Side-chain changes in a nanobody modelled against a DUF1844 protein

The starting design is a 125-residue nanobody (VHH) that sits with all three CDR loops against a DUF1844 domain-containing protein from the PVC group. Its structures and the effects of its mutations on binding are computer predictions, not measurements.

Target sequence: MPEASFSFFVTTLAMQATIALGDVPEPQTNKSQENLPQAKFIVDTLGMLQEKTKGNLTQEEAALIEGVLYELRMSYVQKTGGKK

Starting nanobody sequence: QVQLVESGGGLVQTGGSLRLSCAASGRTFLIISTGWFRQAPGKEREFVSSIDVFDGKTFYANSVKGRFTISRDNAKNTVYLQMNSLKAEDTAVYYCAASYDPTQPLISPSVANYWGQGTQVTVSS

Co-folded model of the target and the binder:
């Protein structure tokens, strides 16, 4: 188990959201499934973490969560905006 | 998506050294481990070495232990394979691979989720 860190925690959540968006298959089952309510919850959680930690992150940590949120929100919008 | 680009291959004499690089781009936050596999003509792709992103644990095939060293530059999303004391049997196309599976070490091709295009390493007498 790696040491606890902001970067590791954010990465773990980001991977779970990416799986929930259906953007990559679940590693253990190798199946892709969308669970958009779960994806939204995780993305919103990351957004909350970014806000609660504002001003208290290293440059690397801030860049990581900003980039993760950008990518995940773009995917979420595509999944909801591209489907009627 | 994740893209992997290898560099550093080439022609070298027996006993020589090469350093391979694998630069990752795209959604690099997905990468839990990165490693190297190789394939000689007429043979199956075989494991060479891998490194876990967060705890830095390294793995080596028995045939390369003591001669090859894997390392990672976290700031550049780049993994290196330093190959020393090269032998003719090291001649192969070397492929960078990456995995987002946190439950399995990247020591088998079946664990890899992403592959580079490969770089040729030729070791001559």
């Amino acid at each position: 188990m790696p040491e606890a860190s902001f970067s590791f925690f954010v990465t773990t959540l980001a991977m779970q959201a990416t799986i929930a968006l259906g953007d990559v298959p679940e590693p253990q089952t190798n199946k892709s499934q969308e669970n958009l309510p779960q994806a939204k919850f995780i993305v919103d959680t990351l957004g909350m973490l970014q806000e609660k930690t504002k001003g208290n992150l290293t440059q690397e940590e801030a860049a990581l969560i900003e980039g993760v949120l950008y990518e995940l929100r773009m995917s979420y919008v595509q999944k909801t905006g591209g489907k009627k | 998506q994740v893209q992997l680009v290898e560099s550093g291959g080439g022609l070298v004499q027996t006993g020589g050294s090469l350093r391979l690089s694998c630069a990752a781009s795209g959604r690099t936050f997905l990468i839990i481990s990165t490693g190297w596999f190789r394939q000689a003509p007429g043979k199956e792709r075989e494991f060479v070495s891998s490194i876990d992103v967060f705890d830095g644990k390294t793995f080596y095939a028995n045939s390369v232990k003591g001669r090859f060293t894997i390392s990672r530059d976290n700031a550049k999303n780049t993994v290196y394979l330093q190959m020393n004391s090269l032998k003719a049997e090291d001649t192969a196309v070397y492929y960078c691979a990456a995995s987002y599976d946190p439950t399995q070490p990247l020591i088998s091709p079946s664990v890899a989720n992403y592959w580079g295009q490969g770089t040729q390493v030729t070791v001559s007498s």

Residues are numbered sequentially along each chain, not by an antibody scheme. In CDR1, R27 forms salt bridges with the target's D23 and E71, F29 lies against the target's helical A14, V68 and E71, and L30 meets its T18. In CDR2, F54 covers the target's P2, S7, F8 and T11, while D55 touches that same P2. In CDR3, Y100 rests on the target's loop residues V24 and P27 and hydrogen-bonds to the backbone of P25 between them. D101 also meets the target's P27, and P102 its M15. Each mutant is made from, and compared with, the reference: the best design up to that point, initially the starting one.

1. The mutation is Y100F, in CDR3, and its predicted effect is a far looser hold on the target. Tyrosine lies against the target's V24 and P27 and bonds to the P25 backbone, whereas the phenylalanine mutant cannot be placed reliably. Only a hydroxyl separates the two residues, which suggests that a polar tip matters beside this loop.

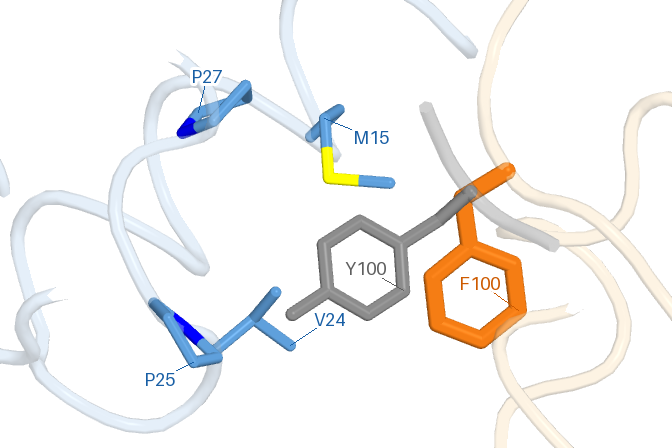
Y100F beside the target's M15, V24, P25 and P27, with the old side chain gray, the new one orange and target residues blue. Throughout, dashed lines are the polar contacts of just the one model drawn; the description keeps to bonds found in a majority of the models.

2. D55V, in CDR2, is a probable impairment of binding. Aspartate touches the target's P2, but with valine the model settles on no trustworthy arrangement. A hydrophobic residue may be ill suited to this spot by the target's N-terminus, although no new contacts can be read to confirm it.

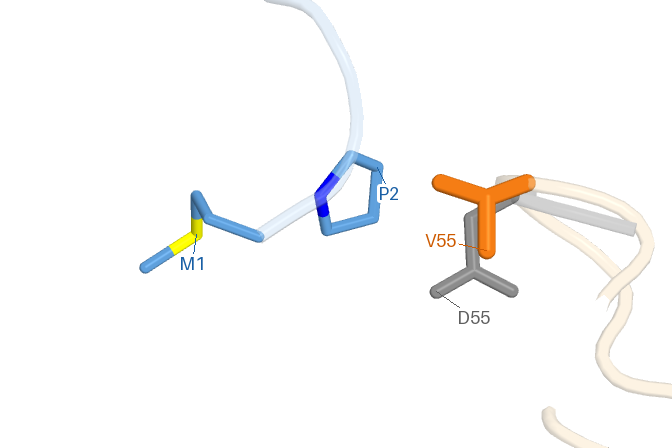
D55V near the target's M1 and P2, with the mutant laid onto the earlier design's pose.

3. With F29Y, in CDR1, the nanobody is predicted to grip the target better. The ring keeps its contacts with the target's A14, V68 and E71, and tyrosine adds a hydrogen bond to its T18. Elsewhere the binder's L30 gains the target's M15 and V24, while P102 loses M15. The likely benefit is a polar bond gained without sacrificing the ring's fit between helices. This mutant becomes the reference.

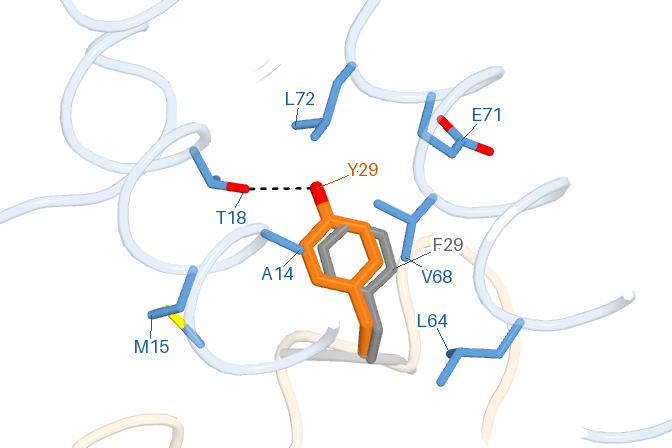
F29Y among the target's A14, M15, T18, L64, V68, E71 and L72.

4. Judged against the reference, the R27A mutant's modelled hold is much looser. In the reference, this CDR1 arginine lies along the target's D23 and E71 and forms a salt bridge with D23. Alanine has neither the reach nor the charge for this acidic patch, which plausibly explains why the mutant has no dependable docked position.

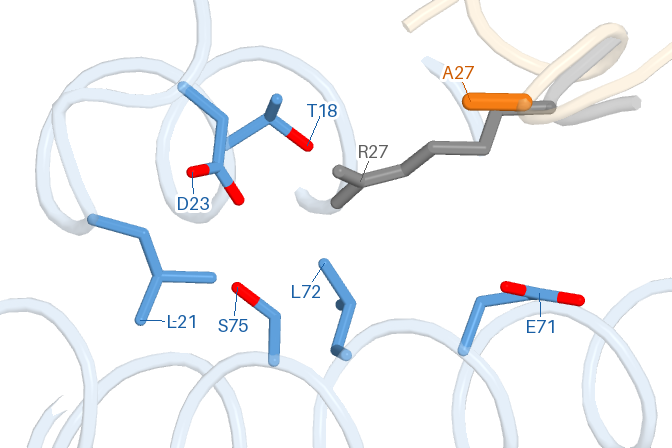
R27A with the target's T18, L21, D23, E71, L72 and S75.

5. For P102F, in CDR3, predicted binding is stronger than that of the reference. Proline only grazes the target's P27, and phenylalanine makes no consistent contact in this model, so the contacts do not explain the gain. The mutation is carried forward alongside F29Y.

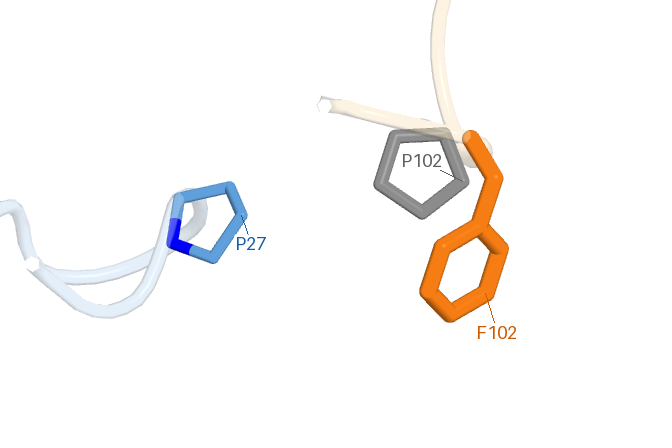
P102F near the target's P27.

6. Y100F, now made with Y29 and F102 in place, is predicted to hinder binding severely. Here tyrosine touches the target's M15 as well as V24 and P27, and still bonds to the P25 backbone. Phenylalanine again leaves the complex without a reliable arrangement, so the improvements elsewhere apparently cannot make up for the missing hydroxyl.

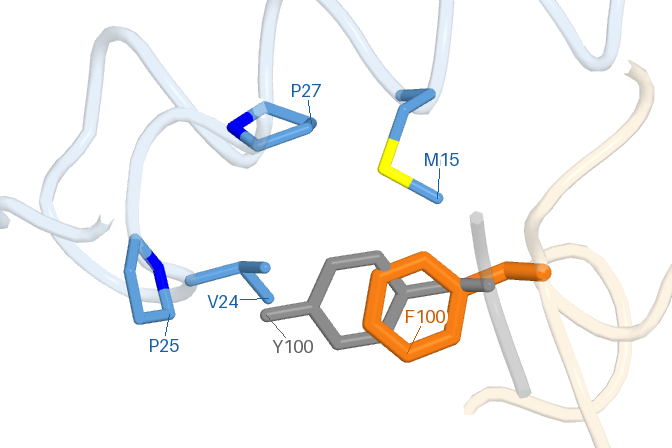
Y100F with the target's M15, V24, P25 and P27.

7. The change is I32F, in CDR1, and the computed hold becomes looser. Isoleucine touches only the target's M15, while phenylalanine spreads over F8, T11, T12 and M15. The binder's F102 picks up the target's M1, but L30 loses M15. The larger ring may crowd its neighbours on this helix face; broader contact does not necessarily mean a better fit.

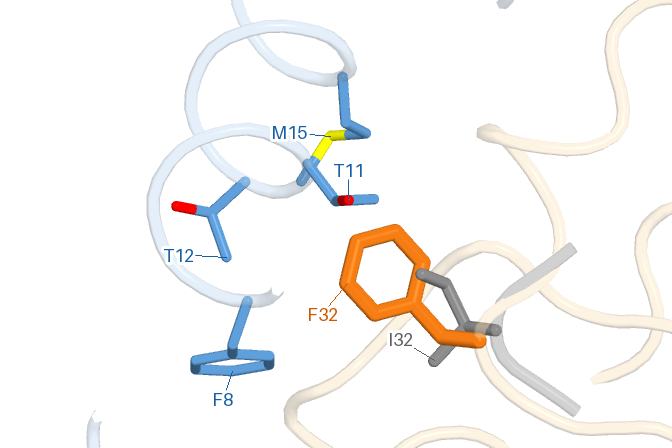
I32F against the target's F8, T11, T12 and M15.

8. D55F probably impairs binding to the target. Phenylalanine retains aspartate's contact with the target's P2 and adds M1, but a chain end is often mobile and may offer little purchase. Since valine also fares worse, this position seems to prefer the small, charged aspartate to a hydrophobic side chain.

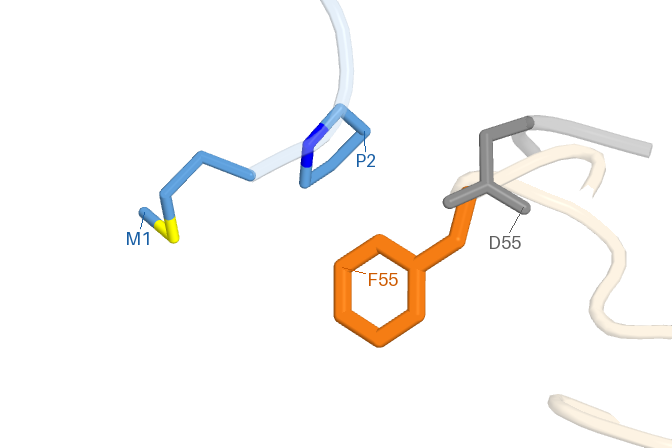
D55F beside the target's M1 and P2.

9. With Y100D, the binder is expected to grip far worse. Aspartate keeps the target's M15 but gives up V24, P27 and the bond to P25. The binder's I32, D55 and D101 also lose their respective contacts with the target's M15, P2 and P27, though F102 gains M1. Polarity alone is evidently insufficient: aspartate is short, and its carboxylate cannot donate a hydrogen bond to a backbone carbonyl.

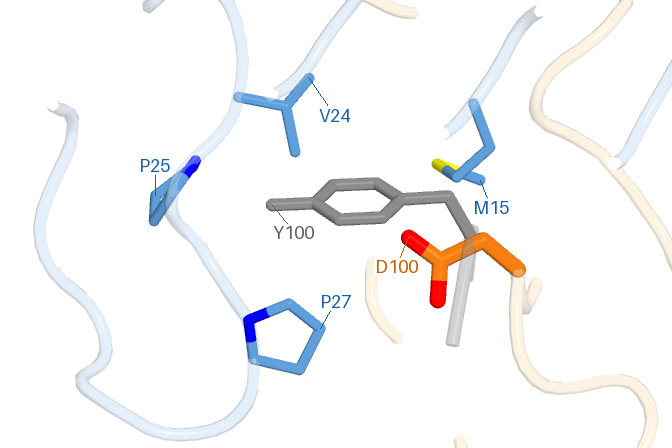
Y100D near the target's M15, V24, P25 and P27.

10. Compared with the reference, the Y100R mutant has a firmer predicted hold. Arginine stays against the target's M15 and V24, without tyrosine's P27 contact or P25 hydrogen bond, so that bond is not indispensable. The binder's F102 gains the target's T11, and D101 loses P27. Arginine shares tyrosine's reach and polar tip, and its charge may suit a target with many acidic residues, but no new salt bridge appears to support that inference. R100 joins Y29 and F102 in the reference.

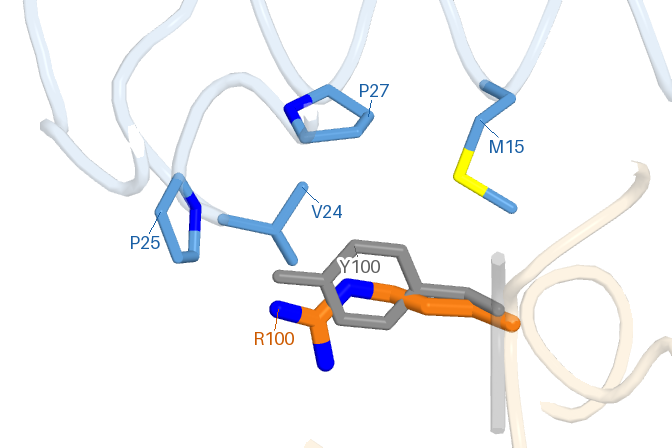
Y100R alongside the target's M15, V24, P25 and P27.

11. Binding of the F54S mutant, altered in CDR2, is computed to be far weaker than that of the reference. Phenylalanine covers the target's P2, S7, F8 and T11, whereas serine reaches only P2. The binder's I32 also loses the target's M15, and F102 its T12. Removing the ring probably uncovers this patch and unsettles the neighbouring contacts.

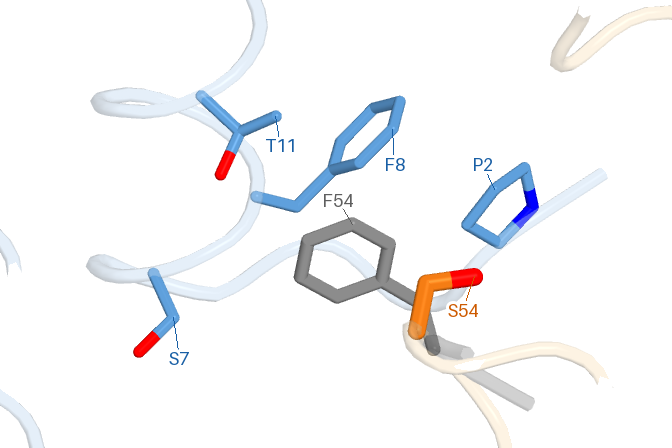
F54S facing the target's P2, S7, F8 and T11.

12. For this binder, F54Y hinders binding in the model. Tyrosine preserves the contacts with the target's P2, S7, F8 and T11 and adds a hydrogen bond to T11, but the binder's I32 loses the target's M15. Accommodating the hydroxyl may cost more than the bond returns. The substitution that helps at position 29 thus does not transfer here.

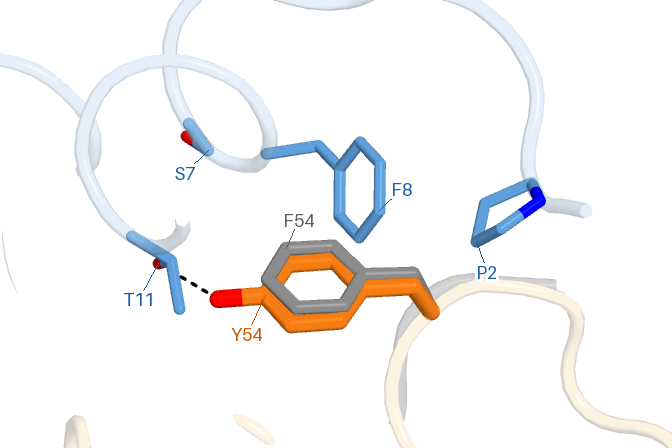
F54Y with the target's P2, S7, F8 and T11.

13. The mutation is R100L, and the predicted hold is much looser. Arginine lies against the target's M15 and V24, which might seem good partners for leucine, yet the mutant finds no credible placement. Together with phenylalanine and aspartate, this suggests that the position needs both length and a polar, hydrogen-donating end.

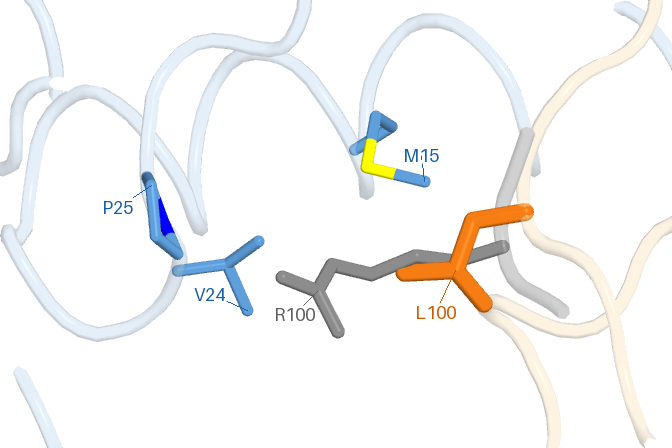
R100L near the target's M15, V24 and P25.

14. T34M, in CDR1, is probably a wash for binding. Neither threonine nor the longer methionine keeps in contact with the target, consistent with a position outside the interface. The reference retains threonine.

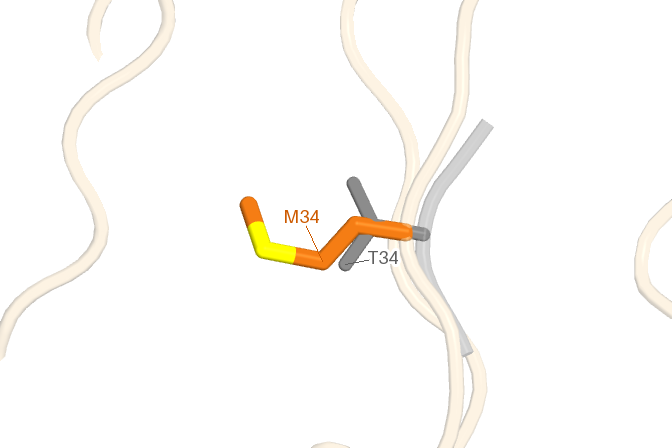
T34M, with no target residue close enough to be drawn.

15. With I107L, in CDR3, the nanobody is predicted to grip about as well as before. The two side chains are similar in size and hydrophobicity, and neither engages the target persistently. Isoleucine is kept.

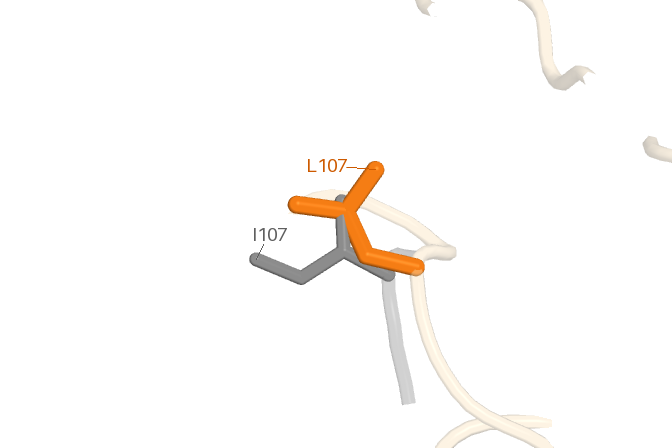
I107L, which has no target residue near enough to show.

16. Set against the reference, the F54L mutant's modelled hold is looser. Leucine keeps the target's F8 but lets go of P2, S7 and T11. It suffers less than serine, suggesting that hydrophobic bulk helps but that a flat ring is needed to span the patch.

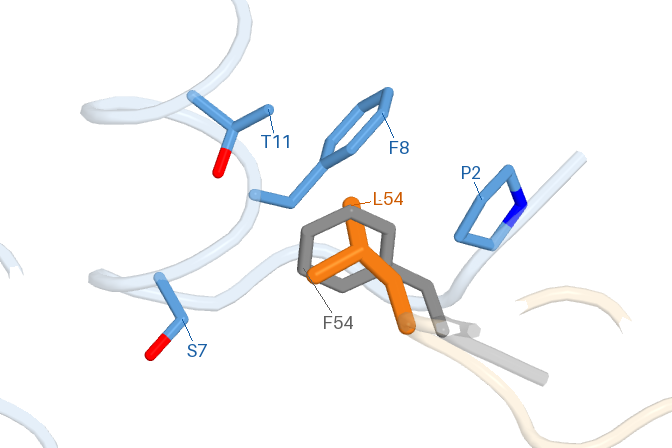
F54L beside the target's P2, S7, F8 and T11.

The best design overall carries F29Y, Y100R and P102F. It is predicted to bind far better than the starting design, and its interface is modelled with confidence.

Final nanobody sequence: QVQLVESGGGLVQTGGSLRLSCAASGRTYLIISTGWFRQAPGKEREFVSSIDVFDGKTFYANSVKGRFTISRDNAKNTVYLQMNSLKAEDTAVYYCAASRDFTQPLISPSVANYWGQGTQVTVSS

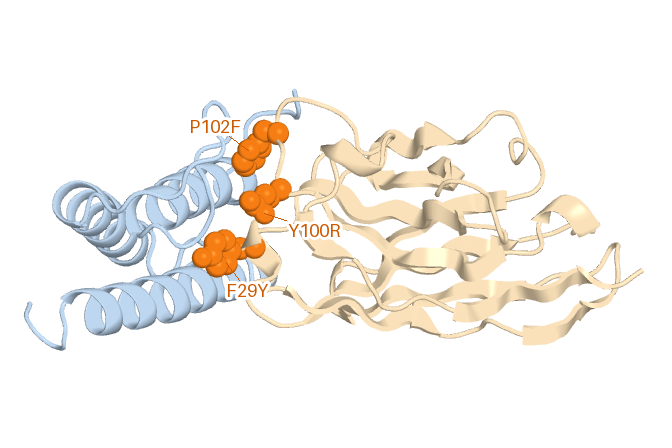
The whole final complex, with the target pale blue, the binder pale orange and the side chains that differ from the start as orange spheres.

The predictions favor a binder that covers the target's helix face from S7 to T18 while engaging the acidic residues and loop beside it. In CDR1, they favor arginine at position 27 for the target's D23 and E71, and tyrosine at 29 to lie against its A14, V68 and E71 and bond to its T18. The binder's aliphatic L30 and I32 meet the target's M15, and its framework Q1 hydrogen-bonds to the target's D23 backbone. In CDR2, they favor phenylalanine at 54 over the target's P2, S7, F8 and T11, with aspartate at 55. In CDR3, position 100 does best with a long, polar-tipped side chain against the target's M15 and V24, arginine ahead of tyrosine. Phenylalanine is preferred at 102, where in the final model it rests on the target's F8, T11, T12 and M15.

The predictions disfavor trimming R27 to alanine, shrinking F54 or adding a hydroxyl to it, enlarging I32 to a ring, and placing hydrophobic residues at 55. At 100, short acidic and wholly nonpolar side chains are both to be avoided. Neither an extra contact nor an extra hydrogen bond guarantees a predicted gain on this target.